Mutating a nanobody against a Pseudodesulfovibrio protein

The target is a putative zinc-binding protein from Pseudodesulfovibrio. The binding site spans parts of two helices, the loops that follow them and the start of a strand.

Target sequence: MAGDPKFAKLIFSCSGCADVGEIADQTARRLTRDGVGRMFCLASMAAGIEKKIKIAQDADKVLVMDGCPLDCASKTLAAADIPWTARLRMTDQGFDKGESPATPERIDLAADIARKAFES

Starting nanobody sequence: QVQLVESGGGSVQPGGSLRLSCVVSGYDISTLVKGWFRQVPGKGLEWVSGITPKRGNTYYADSVKGRFTISQDNAKNTVYLQMNSLKPEDTAMYYCAANEGGYLKTLKYDYWGKGTQVTVSS

The two are predicted to dock like this:
């Protein structure tokens, strides 16, 4: 059974504490505003919130975006047994940690990359 | 070397049932996302079903929901696909696959079997 269409396409990002994490976070919010998918609460997966986990399990597509190689968002989803259809790490996309402030231009570029990965 | 070996394919009439098995050696399946794919000659690979490692959540393509059941037996390092109410359009080569990366519903699987043929015809 397909889940609620409102939650058919979910996006998770890391917390955004590093500059590349901020790029991931802001990209998730940008994709949500653009109607590409819906940013979902990563913390609820880690906290074991059953209703939220069931929603994530029922999603048709899941994009997970990490900032750096620590892969905190991916590891959080894996611990909750939430699979994904697309995964990105900002440091694999040409954004160097500590040298990549989340400027509008960088968010535009990251959003284009993420949209293509999510829709393919 | 990780090896996935499918078995249980064959020919059946419409409405029949088959149970596919995928025995894995060289890796512990309890840590992997496992899936079944199929390929009709002249077409691309189609994702059919998947099962997640920790909670055992099961997923199905719309075309097989209610008819197919994926399961796993970690003690035997084996993945199963029970196929009921088979239709001619289910005719395909069926592949077992697994991945470490958390992917479902995509072809980004690390390990693939060689396939077992399922033929449904009157």
């Amino acid at each position: 059974m397909a889940g609620d269409p409102k939650f058919a396409k979910l996006i998770f990002s890391c917390s955004g504490c590093a500059d590349v994490g901020e790029i991931a976070d802001q990209t998730a919010r940008r994709l949500t505003r653009d109607g590409v998918g819906r940013m979902f609460c990563l913390a609820s997966m880690a906290a074991g919130i059953e209703k939220k986990i069931k929603i994530a399990q029922d999603a048709d597509k899941v994009l997970v975006m990490d900032g750096c190689p620590l892969d905190c968002a991916s590891k959080t989803l894996a611990a909750a047994d939430i699979p994904w259809t697309a995964r990105l790490r900002m440091t694999d996309q040409g954004f160097d940690k500590g040298e990549s402030p989340a400027t509008p231009e960088r968010i535009d570029l990251a959003a284009d990359i993420a949209r293509k990965a999510f829709e393919s | 070397q990780v090896q996935l070996v499918e078995s249980g394919g064959g020919s059946v009439q419409p409405g029949g049932s088959l149970r596919l098995s995928c025995v894995v050696s060289g890796y512990d399946i309890s840590t992997l996302v496992k899936g079944w794919f199929r390929q009709v000659p002249g077409k691309g690979l189609e994702w059919v079903s998947g099962i997640t490692p920790k909670r055992g959540n099961t997923y199905y393509a719309d075309s097989v929901k209610g008819r197919f059941t994926i399961s796993q037996d970690n003690a035997k390092n084996t993945v199963y696909l029970q196929m009921n109410s088979l239709k001619p359009e289910d005719t395909a080569m069926y592949y077992c696959a697994a991945n470490e990366g958390g992917y479902l519903k995509t072809l980004k699987y690390d390990y693939w079997g060689k396939g077992t043929q399922v033929t449904v015809s009157s």

All the structures and binding outcomes here come from computation, and none has been measured. Residues are numbered sequentially along each chain, not by an antibody scheme.

At the start, the binder's CDR2 loop sits against target Asp81, Pro83 and Gln57, while its CDR3 loop runs along target Trp84 and Thr85. Each step makes one mutation in the parent, meaning the best design so far.

Problem: Is phenylalanine in place of the binder's Tyr59 bad news for binding?

Solution: Yes, predicted binding suffers, and the parent stays. The ring, in CDR2, still rests on target Gln57 and Pro83, but without a hydroxyl it cannot hydrogen-bond to the Gln57 backbone. That loss is the likely cause, though other contacts shift too.

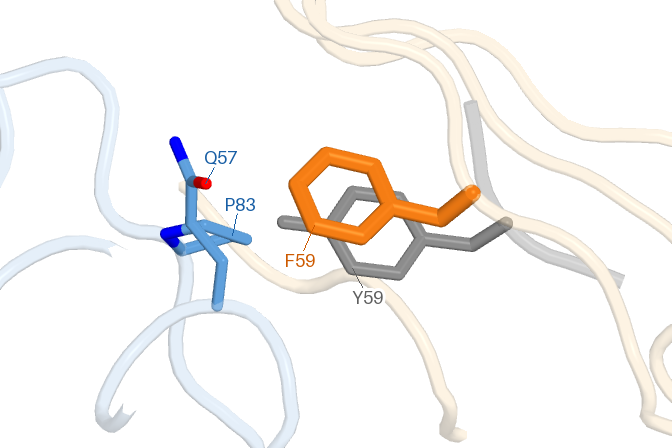
Phenylalanine (orange) in place of binder Tyr59 (gray), with target Gln57 and Pro83 in blue. Each close-up shows one of several predicted models, with close polar atoms joined by dashes; only those that persist from model to model count as bonds in the text.

Problem: Does methionine in place of Gly102 make this nanobody a better binder?

Solution: Yes, it is predicted to, and this design becomes the parent. Glycine, in CDR3, offers only a backbone hydrogen bond to target Trp84. Methionine keeps it and lies against target Ala78, Asp81, Pro83 and Trp84. Covering that surface apparently outweighs the contacts lost elsewhere.

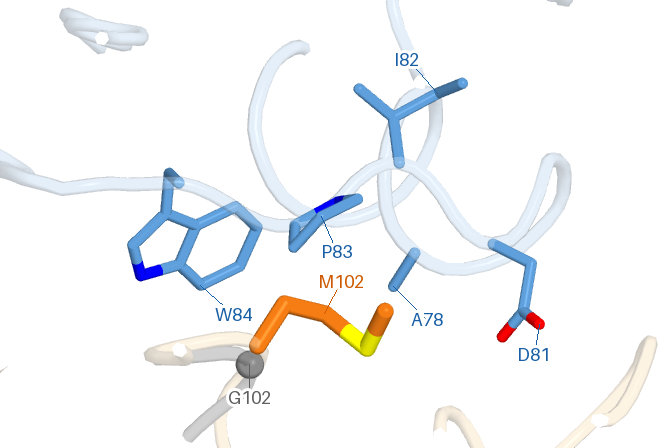
Methionine in place of binder Gly102, with target Ala78 and Asp81 through Trp84.

Problem: Is proline in place of Thr52 likely to make the binder stickier?

Solution: No, it is predicted to be less sticky, and is dropped. The CDR2 threonine hydrogen-bonds to target Asp81, whereas proline has no donor and only grazes Asp81 and Pro83. Binder Leu104 also loses its backbone bond with target Trp84.

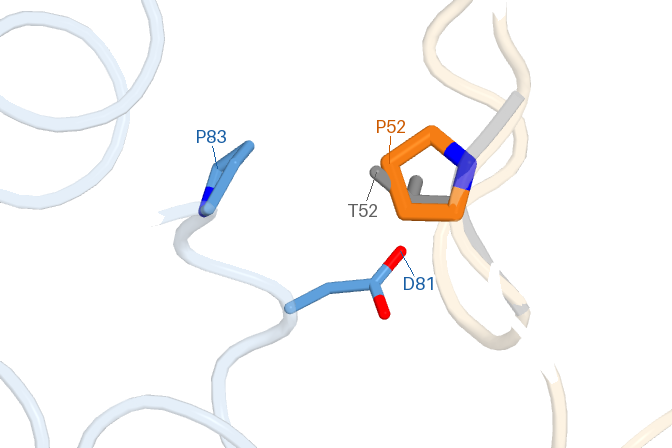
Proline in place of binder Thr52, with target Asp81 and Pro83.

Problem: Should the binder with alanine in place of Thr52 bind worse than the parent?

Solution: Yes, it is expected to, so threonine stays. Alanine hardly reaches target Asp81 and gives up the hydrogen bond. Since it lacks proline's backbone constraints and still fares worse, the missing hydroxyl is a plausible common cause.

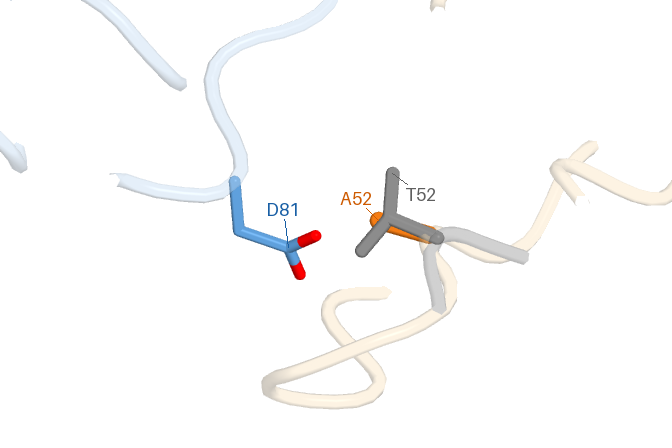
Alanine in place of binder Thr52, with target Asp81.

Problem: Is tyrosine in place of the binder's Met102 bad news?

Solution: No, good news: predicted binding rises, and this is the new parent. Tyrosine keeps methionine's contacts and adds hydrogen bonds to target Asp81 and the Ala78 backbone. Binder Lys54 and Arg55 also gain bonds to the backbones of target Ala78 and Ala80, respectively. A ring with a polar tip seems well suited to this partly greasy, partly polar patch.

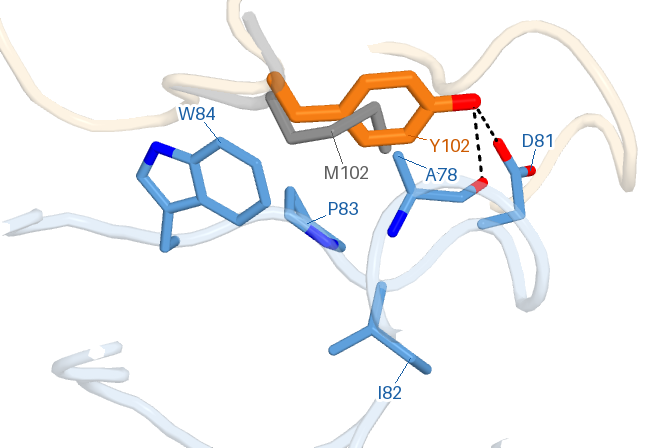
Tyrosine in place of binder Met102, with target Ala78 and Asp81 through Trp84.

Problem: Does histidine in place of Thr52 improve the binder?

Solution: No, it is predicted to be far worse, and the parent stands. Threonine bonds to target Asp81 and touches Pro83. The mutant cannot be placed reliably on the target, so its contacts are unknown, though the ring may be too large.

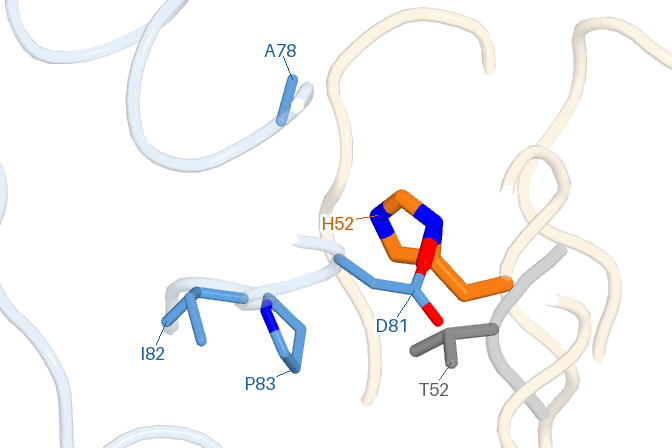
Histidine in place of binder Thr52, with target Ala78, Asp81, Ile82 and Pro83.

Problem: Is serine in place of Gly101 likely to tighten the binder's grip?

Solution: No, modelled binding is about unchanged, and glycine stays. In the parent, this CDR3 residue hydrogen-bonds through its backbone to target Trp84. Serine merely brushes Trp84, which suggests that the bond is dispensable.

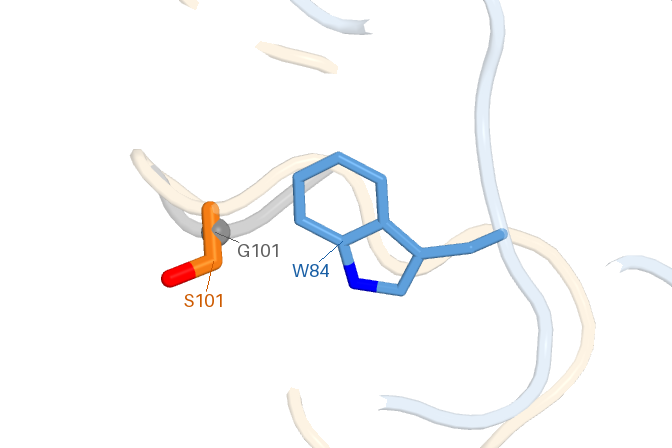
Serine in place of binder Gly101, with target Trp84.

Problem: Should isoleucine in place of Gly101 leave the binder weaker than its parent?

Solution: Yes, computed binding is weaker, so it is set aside. The backbone bond gives way to glancing contact with target Trp84 and Arg87. Serine loses that bond harmlessly, so isoleucine's branched bulk is the likelier trouble.

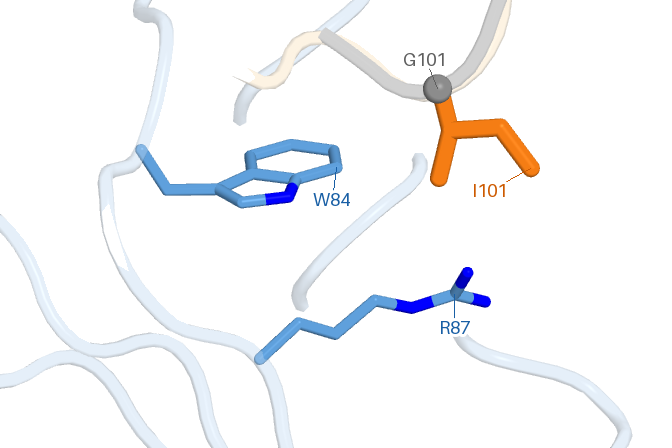
Isoleucine in place of binder Gly101, with target Trp84 and Arg87.

Problem: Does valine in place of the binder's Arg55 spell trouble for binding?

Solution: Yes, predicted binding falls, and arginine stays. From CDR2, arginine forms a salt bridge with target Glu50, leans on Ile53 and bonds to the Ala80 backbone. The short, nonpolar valine loses these and retains only the contacts with target Asp81.

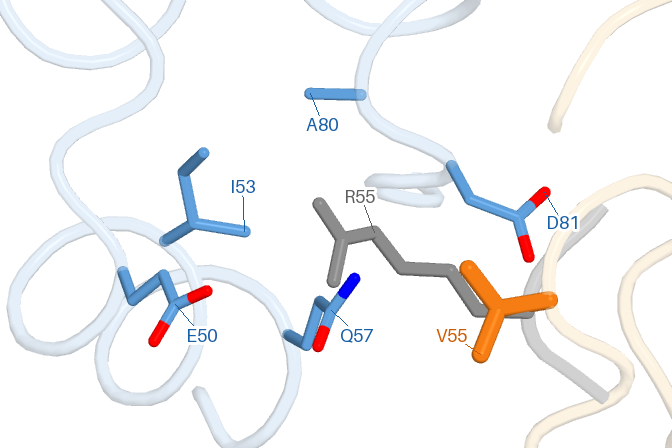
Valine in place of binder Arg55, with target Glu50, Ile53, Gln57, Ala80 and Asp81.

Problem: Does threonine in place of Tyr102 make a better binder?

Solution: No, a much worse one by prediction, so tyrosine stays. Threonine still touches target Ala78, Pro83 and Trp84, but the hydrogen bonds to Ala78 and Asp81 vanish, as does binder Lys54's bond to Ala78. Its hydroxyl probably sits too near the backbone to stand in for tyrosine's.

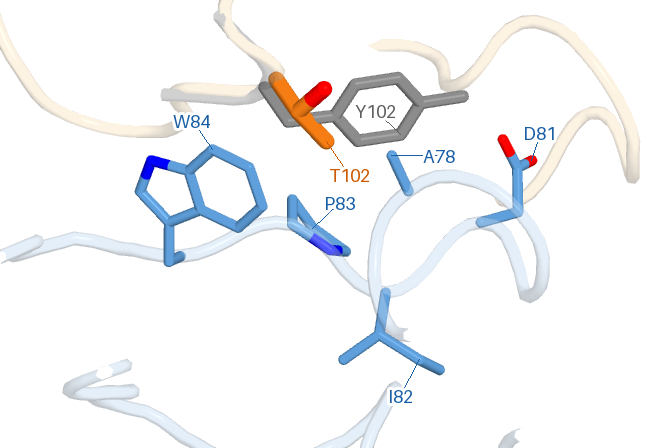
Threonine in place of binder Tyr102, with target Ala78 and Asp81 through Trp84.

Problem: Is phenylalanine in place of Tyr103 likely to make the binder stickier?

Solution: No, predicted binding is much the same, and the parent is kept. Both rings lie on target Trp84, Thr85 and Arg87, and phenylalanine also touches Ala86. This CDR3 tyrosine makes no hydrogen bond to the target, which may be why its hydroxyl is not missed.

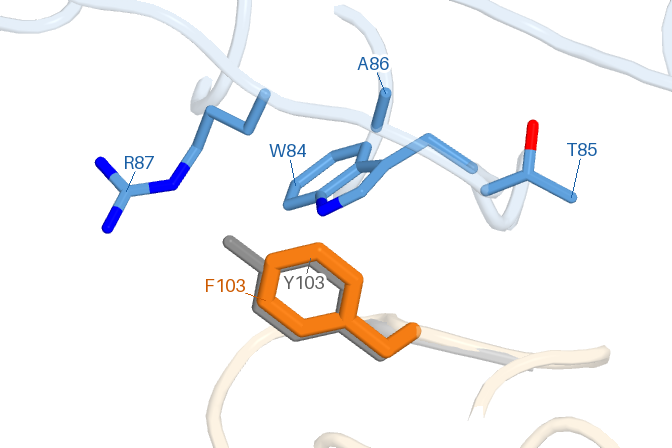
Phenylalanine in place of binder Tyr103, with target Trp84 through Arg87.

Problem: Should the binder with glutamate in place of Thr52 trail the parent?

Solution: Yes, its predicted binding is far worse, and it is discarded. No trustworthy structure emerges to explain why. One possibility is that a negative charge, where threonine bonds to target Asp81, repels that acidic residue.

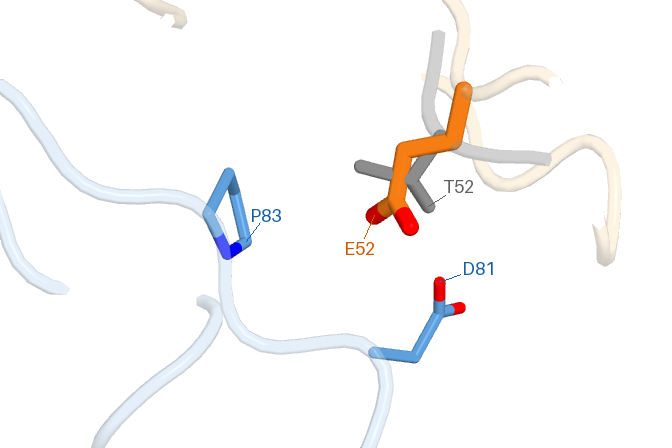
Glutamate in place of binder Thr52, with target Asp81 and Pro83.

Problem: Is histidine in place of the binder's Arg55 bad news?

Solution: No, the prediction is neutral, and the parent carries on. Like valine, histidine holds on to target Asp81 but loses Glu50, Ile53 and Ala80. Those lost contacts alone therefore don't explain valine's result, and the salt bridge looks optional.

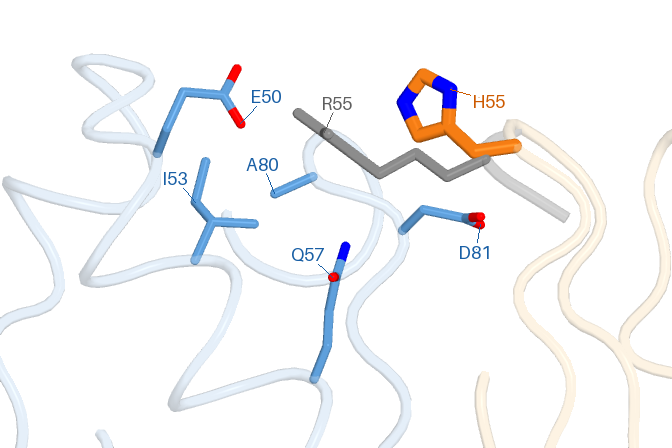
Histidine in place of binder Arg55, with target Glu50, Ile53, Gln57, Ala80 and Asp81.

Problem: Does tyrosine in place of Lys105 make the binder better?

Solution: No, it is modelled as worse, so lysine stays in CDR3. Tyrosine preserves the hydrogen bond to the backbone of target Asp60 and touches Thr85, but loses the salt bridge with Asp60. The positive charge probably matters here.

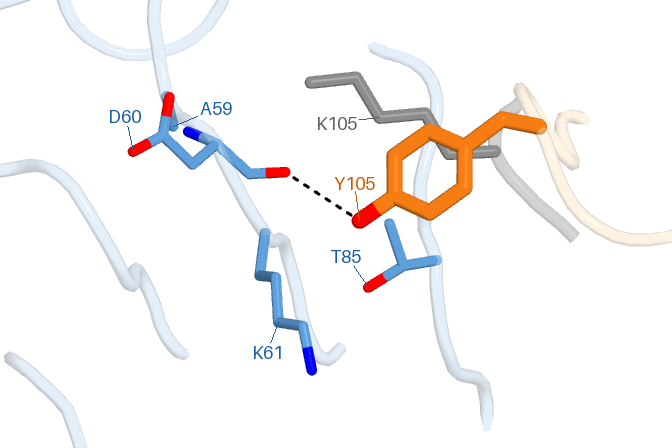
Tyrosine in place of binder Lys105, with target Ala59, Asp60, Lys61 and Thr85.

Problem: Is histidine in place of Tyr102 likely to help the binder stick?

Solution: No, it is expected to stick less well, and is not kept. The smaller ring covers target Ala78, Pro83 and Trp84, but loses Asp81 and the bond to the Ala78 backbone. An aromatic ring seems to need tyrosine's reach for the full benefit.

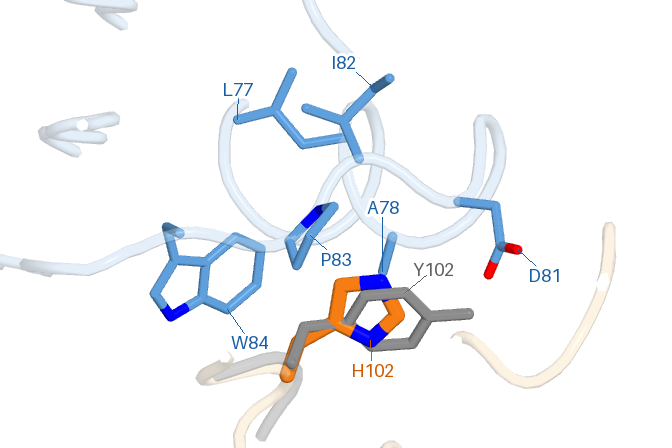
Histidine in place of binder Tyr102, with target Leu77, Ala78 and Asp81 through Trp84.

Problem: Should the binder with phenylalanine in place of Lys54 bind worse than the parent?

Solution: Yes, far worse in the prediction, so lysine stays. This CDR2 residue bonds to the backbone of target Ala78 and, through its own backbone, to Asp81. Phenylalanine rests against target Ala79 and Asp81 with neither bond, and nonpolar contact appears a poor substitute.

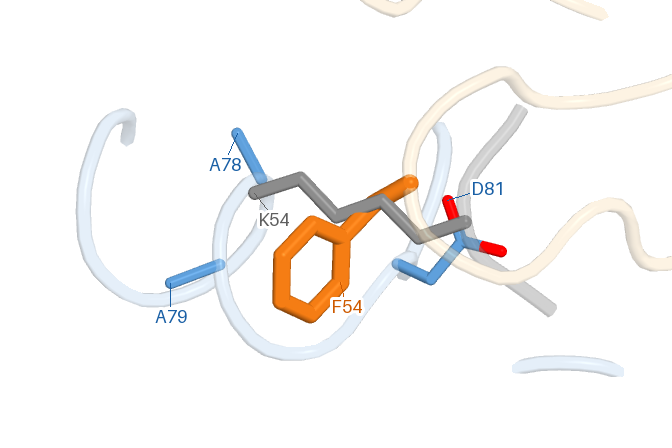
Phenylalanine in place of binder Lys54, with target Ala78, Ala79 and Asp81.

Problem: Is alanine in place of the binder's Tyr102 bad news for binding?

Solution: Yes, predicted binding drops sharply, and the parent stands. Alanine keeps its backbone bond and contact with target Trp84 but loses Ala78, Asp81 and Pro83, presumably because a methyl group cannot span the patch. Binder Lys54, Gly101 and Lys105 lose hydrogen bonds too.

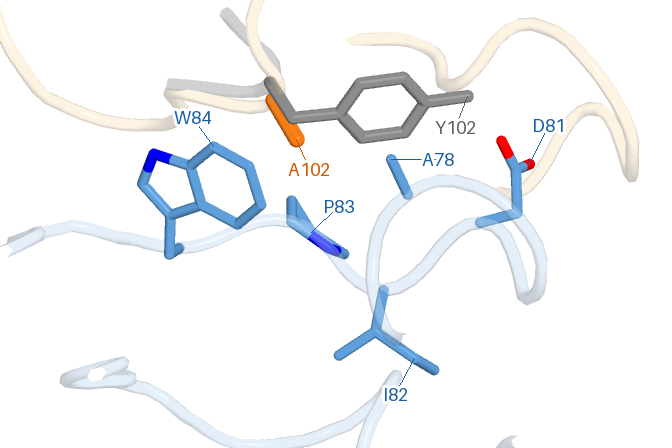
Alanine in place of binder Tyr102, with target Ala78 and Asp81 through Trp84.

The best design differs from the start only by tyrosine in place of Gly102, reached by way of methionine. It is predicted to bind far better than the starting nanobody, with a confidently modelled interface.

Final sequence: QVQLVESGGGSVQPGGSLRLSCVVSGYDISTLVKGWFRQVPGKGLEWVSGITPKRGNTYYADSVKGRFTISQDNAKNTVYLQMNSLKPEDTAMYYCAANEGYYLKTLKYDYWGKGTQVTVSS

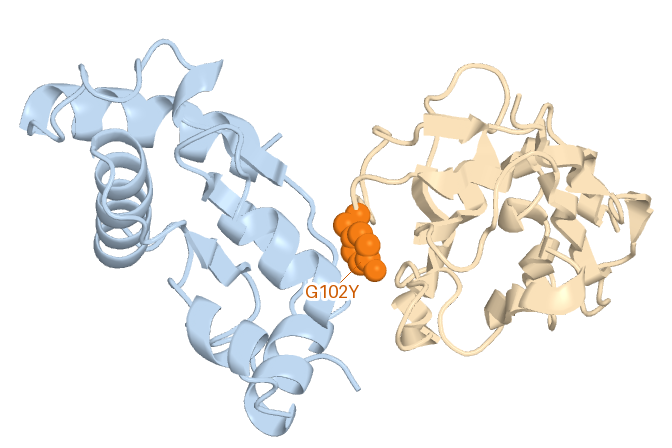
The whole final complex, with the target pale blue, the binder pale orange and the binder's Tyr102 side chain as orange spheres.

Against this target, the predictions favor a binder that surrounds target Asp81 with hydrogen-bond partners and pairs its CDR3 backbone with target Trp84. Binder position 102 does best with tyrosine, which covers target Pro83 and Trp84 while bonding to Ala78 and Asp81. Methionine and histidine fall short there, and threonine and alanine fall far short.

Elsewhere on the binder, the predictions favor threonine's small hydroxyl side chain at 52, lysine at 54, tyrosine with its hydroxyl at 59, and a positive lysine at 105 facing target Asp60. They tolerate histidine at 55, serine at 101 and phenylalanine at 103. They argue against valine at 55 and isoleucine at 101, and strongly against phenylalanine at 54 or a bulky or acidic residue at 52.